Researcher: The target is a collagen-like protein from Cyclobacteriaceae: MVALFVLPACEGPEGPQGPPGVAGVDGQDGEDGEDGISLLNLVVEAEVDFTAENNYSSAFTFEIGEGDNLLVYMLWNVIDEKPLWAPLPNTVFLDEEKTLIYNYQFTADFFMVFMTANTNLSEISEDWKLNHYFRIVYLPGDFLQTNAKIDLNDYEAVTKALGVSEADVVKLD

The starting design is a 79-residue minibinder: MKIERFPNDPEALKEILEEYKRALEEGGDVKMLALVAFIIFNGADEETKERLLSAYREFKRDPKKNALDLVEKLLEVYR

Modelled complex:
Amino acid sequence: MVALFVLPACEGPEGPQGPPGVAGVDGQDGEDGEDGISLLNLVVEAEVDFTAENNYSSAFTFEIGEGDNLLVYMLWNVIDEKPLWAPLPNTVFLDEEKTLIYNYQFTADFFMVFMTANTNLSEISEDWKLNHYFRIVYLPGDFLQTNAKIDLNDYEAVTKALGVSEADVVKLD
Amino acid sequence: MKIERFPNDPEALKEILEEYKRALEEGGDVKMLALVAFIIFNGADEETKERLLSAYREFKRDPKKNALDLVEKLLEVYR
Repeated sequence: MVALFVLPACEGPEGPQGPPGVAGVDGQDGEDGEDGISLLNLVVEAEVDFTAENNYSSAFTFEIGEGDNLLVYMLWNVIDEKPLWAPLPNTVFLDEEKTLIYNYQFTADFFMVFMTANTNLSEISEDWKLNHYFRIVYLPGDFLQTNAKIDLNDYEAVTKALGVSEADVVKLD
Repeated sequence: MKIERFPNDPEALKEILEEYKRALEEGGDVKMLALVAFIIFNGADEETKERLLSAYREFKRDPKKNALDLVEKLLEVYR
């Protein structure tokens, strides 16, 4: 049973969402040894530009175990100086007819983030395509089974359950 | 987890596909073909997407039989 819900409690109309406006937030709380050194790569941050040349996608190689999972979030806003990490897939209604989606997929050996739309991506403003920050969260083993009550749309709740602080986030070059 | 960016600019993808073609012609295998195919598919225009979709579906149905055909069709994007 998927506990995640796209439900209509909030009726505020969506004008075009402003693009994410914030360069990455640096973690500043260095701390060794809480979960062991081997866990330093549980959350990775990457900046992505989506262009026609890269097929509106960015891919990464890695190696994870069978049954491990990934969640991906993107920096969507800063509210009261705190980043808002929106979970993927992230759907943007550009107007009454045009939809843009930020999405991801993965195997044990790679993952990618990508944009799709029901319109030509070349016609969409650069603000939706350039300088977006993503956090890839690695969920080892049976994390989902042992943490079934966690709201996976809530980046802070997930990283708290993983024991990952901002200082533990690894930023890709 | 150790994570690295996968190169996906047109020249890199073309070189990767040419290496895949050579490997498959020699009876080898290729690990990242599905990833490369999806990357190229995502950026293709509608006519090209329709052509690639058919080849991609055949590849997913029987990867060993259809990998070389998929690679050849993907290379056509970079003629």

Where do they meet?

Modeller: Mostly on the target's strands. The binder's N-terminal loop runs along target A59 and T61, pairing backbone to backbone, while its second helix lies across target F110, M112 and F114. Target E47, E53, D109 and D173 bring negative charge to the site. Every structure and binding verdict here comes from computation, not measurement.

Researcher: Is the binder predicted to be worse after D9->T/F38->M than at the start?

Modeller: No, it is far better and becomes the baseline. Binder D9 only grazes target E53, and T9 has no steady contact. At binder 38, methionine keeps target Q105 and M112 and trades F114 for F110. Removing an acid near E53 may help, as may a flexible hydrophobic side chain, but the two swaps can't be separated.

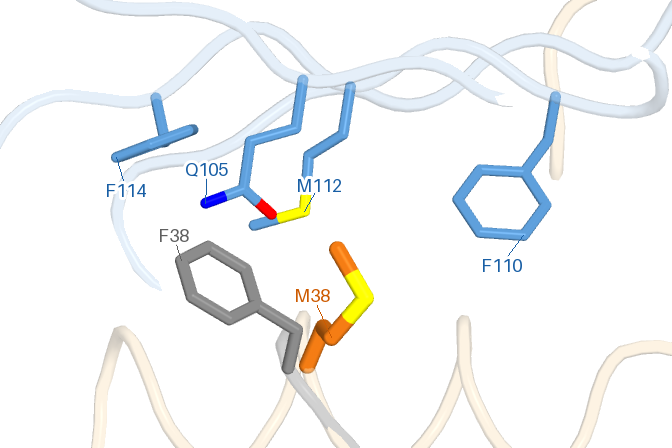
Binder F38->M beside target Q105, F110, M112 and F114, with the old side chain gray, the new one orange and target residues blue. Throughout, dashed lines are the polar contacts of just the one model drawn; the text counts only contacts that most of the models share.

Researcher: What would you anticipate from L13->F?

Modeller: Essentially no change in predicted binding, so the baseline stays. Either side chain, on the binder's first helix, only brushes target N55, so the ring seems to add little.

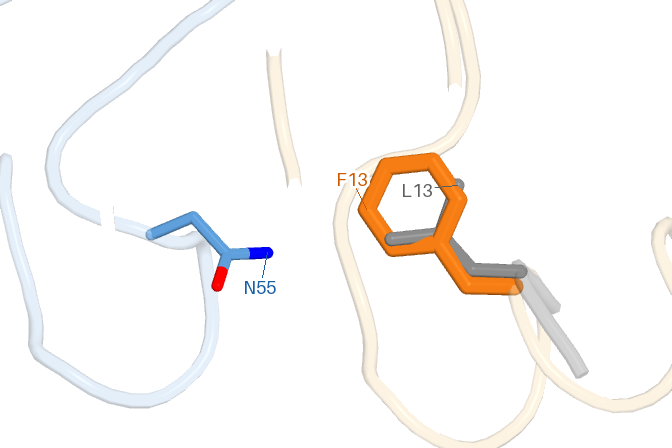
Binder L13->F near target N55.

Researcher: With E4->T, is modelled binding tightened or loosened?

Modeller: Seemingly neither, and we keep E4. This binder position hydrogen-bonds to target T61 backbone to backbone, which threonine does equally well.

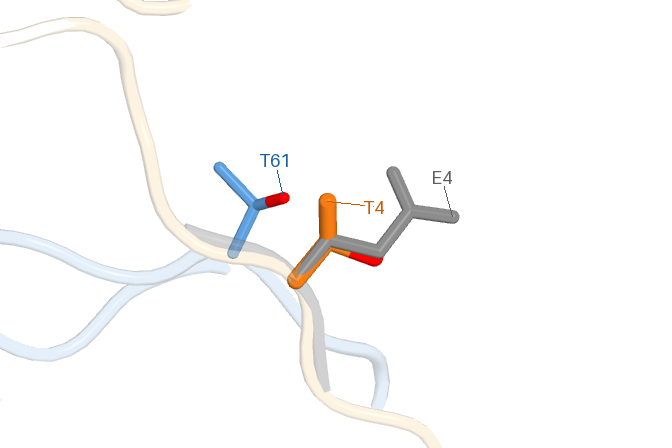
Binder E4->T beside target T61.

Researcher: Does F59->Y in the binder cost any predicted binding?

Modeller: No, binding holds, and the baseline is unchanged. Neither ring, on the binder's third helix, makes steady contact with the target.

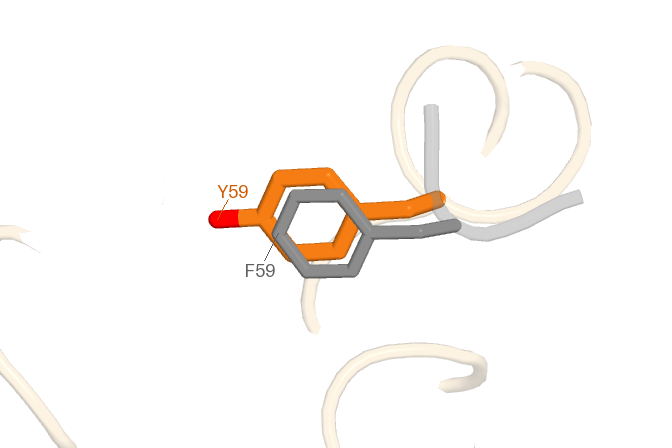
Binder F59->Y, with no target residue close enough to draw.

Researcher: Is I3->V/M32->L predicted to be better, worse or the same?

Modeller: About the same, so neither swap is kept. Binder V3 retains isoleucine's contacts with target V44, F60 and F62 and adds F111 and L172. Binder L32 only skims target T61, D109 and F110, where methionine rests firmly. A gain and a loss may cancel, or both may be minor.

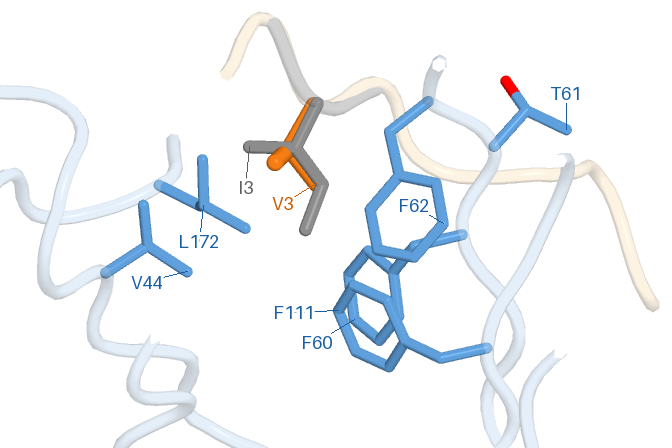
Binder I3->V among target V44, F60, F62, F111 and L172.

Researcher: How does M1->L/L35->I compare with the baseline in predicted affinity?

Modeller: It falls short and is dropped. Binder L1 keeps the backbone hydrogen bond to target N41 but exchanges Y138 for F62. Binder L35 reaches target A59, F110 and M112, whereas I35 holds only F110. Branching close to the backbone may suit that hydrophobic patch poorly, though either swap could be responsible.

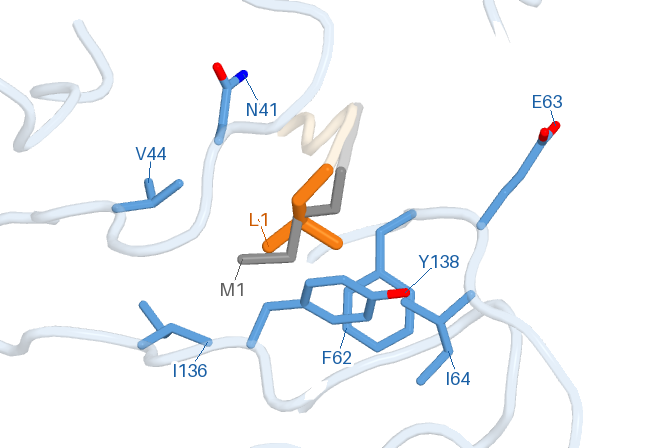
Binder M1->L near target N41, F62 and Y138.

Researcher: Should we expect a worse binder from M32->N/I39->F?

Modeller: Yes, far worse, so it is discarded. Short, polar binder N32 lets go of target D109 and F110 and hardly reaches T61. Binder F39 keeps target A59 and trades N55 for M112, while binder L35 loses both A59 and M112. The ring may crowd its neighbour, compounding the loss at 32.

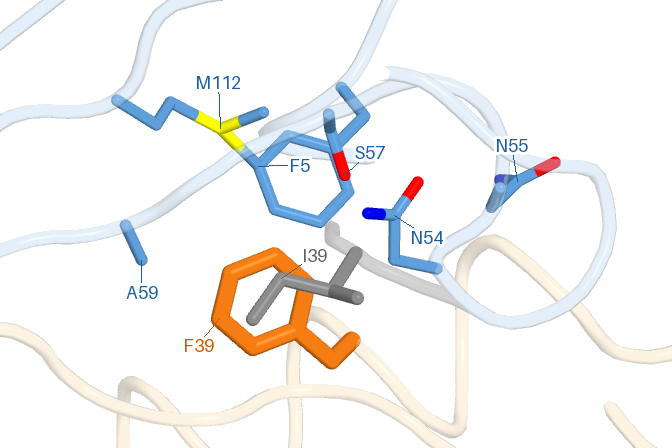
Binder I39->F near target N55, A59 and M112.

Researcher: What outcome would you anticipate for E4->K/R5->Q?

Modeller: Essentially no predicted change, and the baseline stands. Binder K4 keeps the backbone pairing with target T61 despite reversing the charge. Binder Q5 loses arginine's hydrogen bond to the target E47 backbone, but still bonds to S58 and lies against F60. Positive charge at 5 appears dispensable.

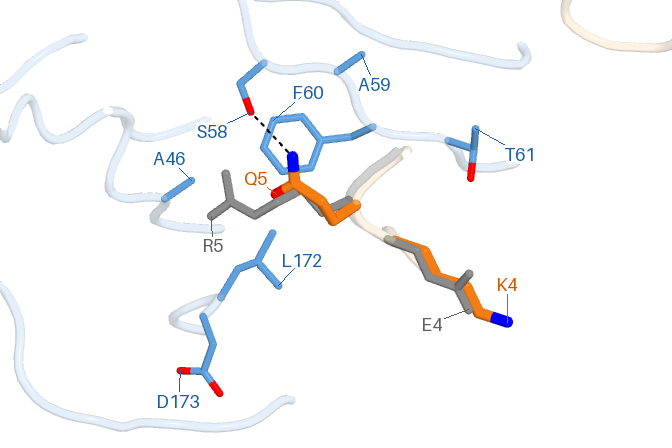
Binder E4->K/R5->Q beside target S58, F60 and T61.

Researcher: Does R5->E/I39->V tighten or loosen modelled binding?

Modeller: It loosens, by the look of it, so we keep the baseline. Binder E5 still touches target F60 but loses the bonds to E47 and S58. Binder V39 keeps target N55 and exchanges A59 for M112. Since glutamine is tolerated at 5, I suspect the new negative charge near target E47 and D173, though valine could contribute.

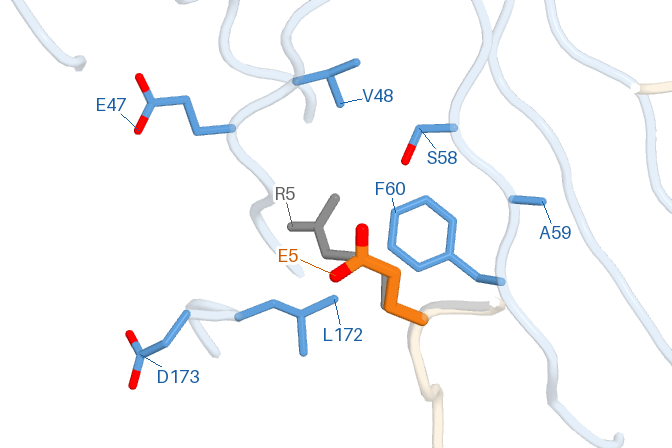
Binder R5->E near target E47, S58, F60 and D173.

Researcher: Does M1->P cost anything in the prediction?

Modeller: No, it gains binding and becomes the baseline. Binder P1 preserves the backbone bond to target N41 and the contact with Y138, and now also nestles against N41 and I64. Its compact, rigid ring probably seats the chain's end more snugly.

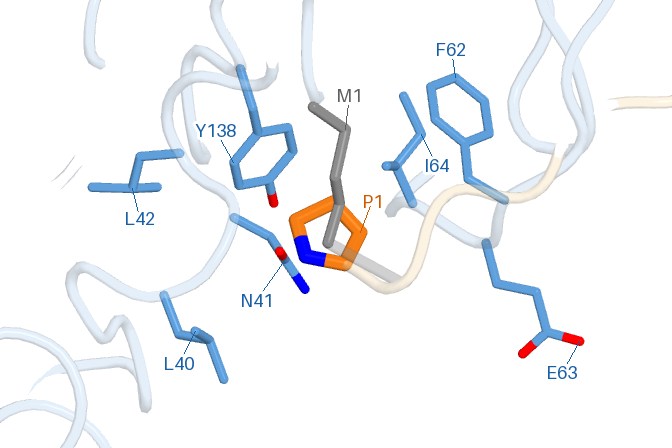
Binder M1->P among target N41, I64 and Y138.

Researcher: Is L35->Y/M38->I better, worse or the same as modelled?

Modeller: Worse, and it is set aside. Binder Y35 hydrogen-bonds to target T107 and D109 and keeps F110, but abandons A59 and M112. Binder I38 retains target M112 while losing Q105 and F110. The new polar bonds apparently don't repay the lost packing.

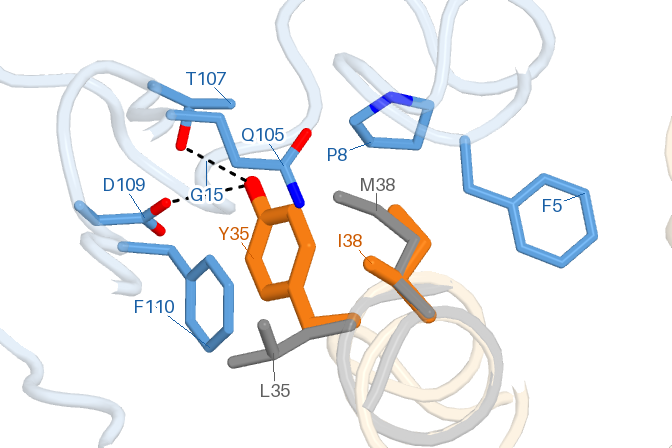
Binder L35->Y/M38->I near target Q105, T107, D109 and F110, with the old binder laid onto the new pose.

Researcher: How does K2->V/N42->L compare in expected affinity?

Modeller: It falls far short, so the baseline stays. Binder position 2 makes only glancing contacts either way. Binder N42, however, hydrogen-bonds to the backbone of target N55, Y56 and M115. Leucine keeps the packing against target M112 and F114 but has no amide to make those bonds, which is the likelier cause.

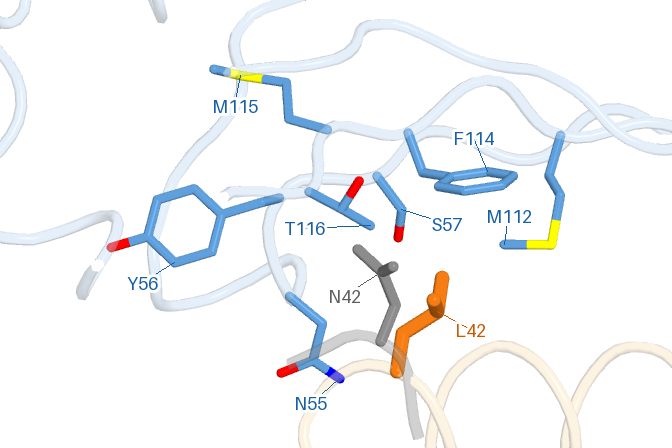
Binder N42->L beside target N55, Y56, M112, F114 and M115.

Researcher: Is the binder predicted to be worse after N8->Q/M32->Y?

Modeller: No, it is better, and both swaps enter the baseline. Binder N8 touches target N54 and bonds to the S57 backbone. The longer Q8 bonds to the backbone of N54, S57 and A59, and also to the S57 side chain. Binder Y32 keeps target T61 and D109 but loses F110. Glutamine's reach looks the more plausible source of the gain, but it isn't tested alone.

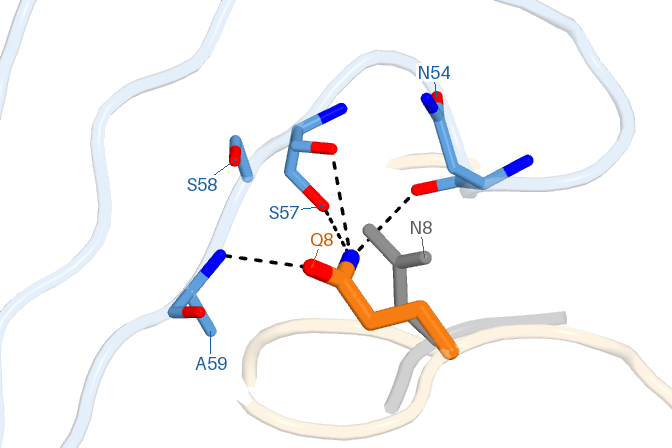
Binder N8->Q beside target N54, S57, S58 and A59.

Researcher: What would you anticipate from I39->V/Y78->F?

Modeller: Essentially no change in predicted binding, so neither is adopted. Binder V39 again trades target A59 for M112, and binder F78 loses tyrosine's faint touch on target N55. Valine seems acceptable at 39, which strengthens the suspicion of E5 earlier.

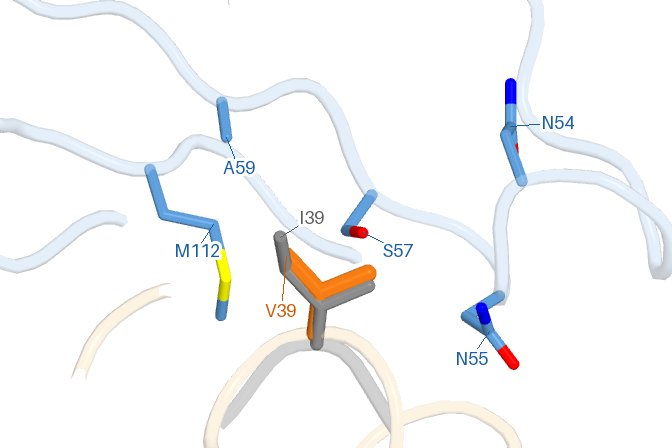
Binder I39->V near target N55, A59 and M112.

Researcher: With L13->F/K31->L, is modelled binding tightened or loosened?

Modeller: Loosened, by the look of it, and the baseline stands. Binder F13 remains marginal, grazing target E53, N54 and N55. Binder K31 sits lightly by target E63 and D109, whereas leucine has no steady contact. Binder P1 also slips off target I64 and Y138. L13->F alone is neutral on an earlier baseline, so I suspect the loss of lysine's charge near those acids.

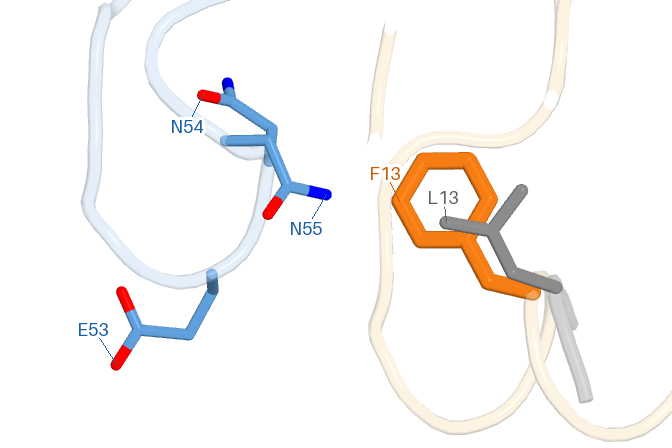
Binder L13->F near target E53, N54 and N55.

Researcher: Does Y20->F/I40->T cost any expected binding?

Modeller: No, binding holds, and we keep the baseline. Binder position 20 has no steady target contact with either ring, and both residues at 40 merely brush target N55.

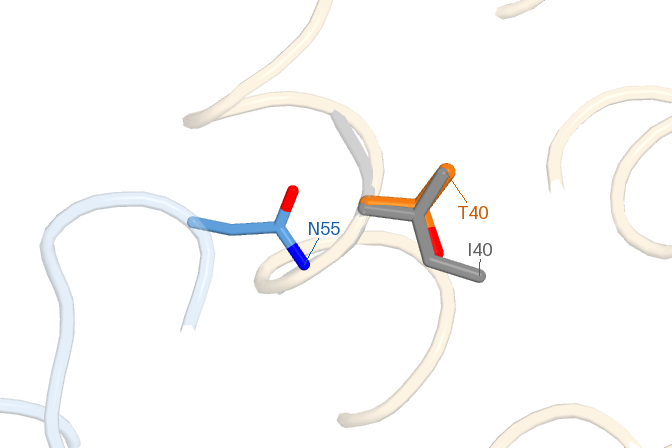
Binder I40->T near target N55, with the old binder laid onto the new pose.

Researcher: Is R79->E predicted to be better, worse or the same?

Modeller: The same, so it isn't kept. The binder's C-terminal residue has no steady target contact with either charge. Binder R5 loses its bond to the target D173 backbone, with no evident penalty.

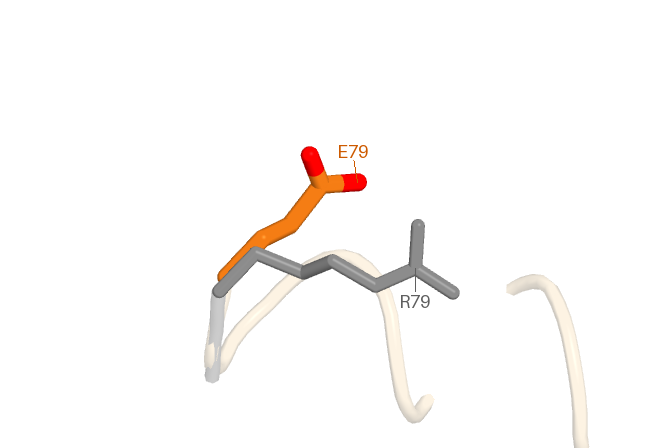
Binder R79->E, with no target residue close enough to draw.

Researcher: How does R5->A/L35->K compare in predicted affinity?

Modeller: It falls far short and is dropped. Binder A5 keeps target F60 but loses the bonds to the E47 and D173 backbone. Binder K35 holds only target F110, giving up A59 and M112. The pose shifts, and binder P1 leaves target N41, I64 and Y138. A charge on that hydrophobic patch is a likely culprit, though trimming residue 5 may also matter.

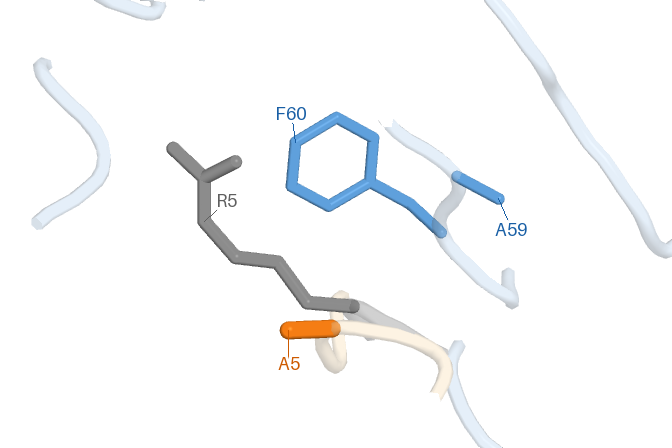
Binder R5->A near target A59 and F60, with the old binder laid onto the new pose.

Researcher: Which design is best overall?

Modeller: The one carrying M1->P/N8->Q/D9->T/M32->Y/F38->M. It is predicted to bind far better than the start, with a confidently modelled interface: PKIERFPQTPEALKEILEEYKRALEEGGDVKYLALVAMIIFNGADEETKERLLSAYREFKRDPKKNALDLVEKLLEVYR

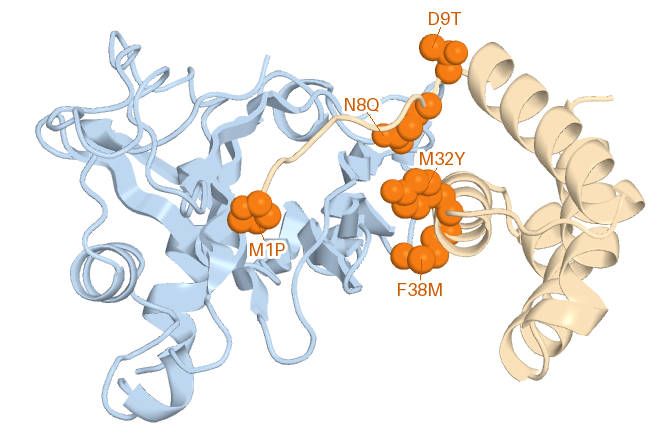
The final complex, with the target pale blue, the binder pale orange and side chains that differ from the start as orange spheres.

Researcher: So what does this target want from a binder?

Modeller: Along the binder's N-terminal loop, the predictions favor proline at 1 against target I64 and Y138, and isoleucine or valine at 3 against V44, F60 and F62. Binder 4 and 6 pair through the backbone with target T61 and A59, leaving the side chain at 4 free to vary. Arginine or glutamine suits 5.

They also favor amides that can reach the target's backbone, glutamine at binder 8 and asparagine at 42. Over target A59, F110 and M112, they favor leucine at binder 35, methionine at 38 and isoleucine or valine at 39, with tyrosine or methionine at 32 against target T61.

Avoid acids at binder 5 and perhaps 9, and be wary of removing K31, replacing L35 or N42, or combining a small polar residue at 32 with a ring at 39. Most of this rests on paired swaps, so credit and blame for individual positions remain inferences.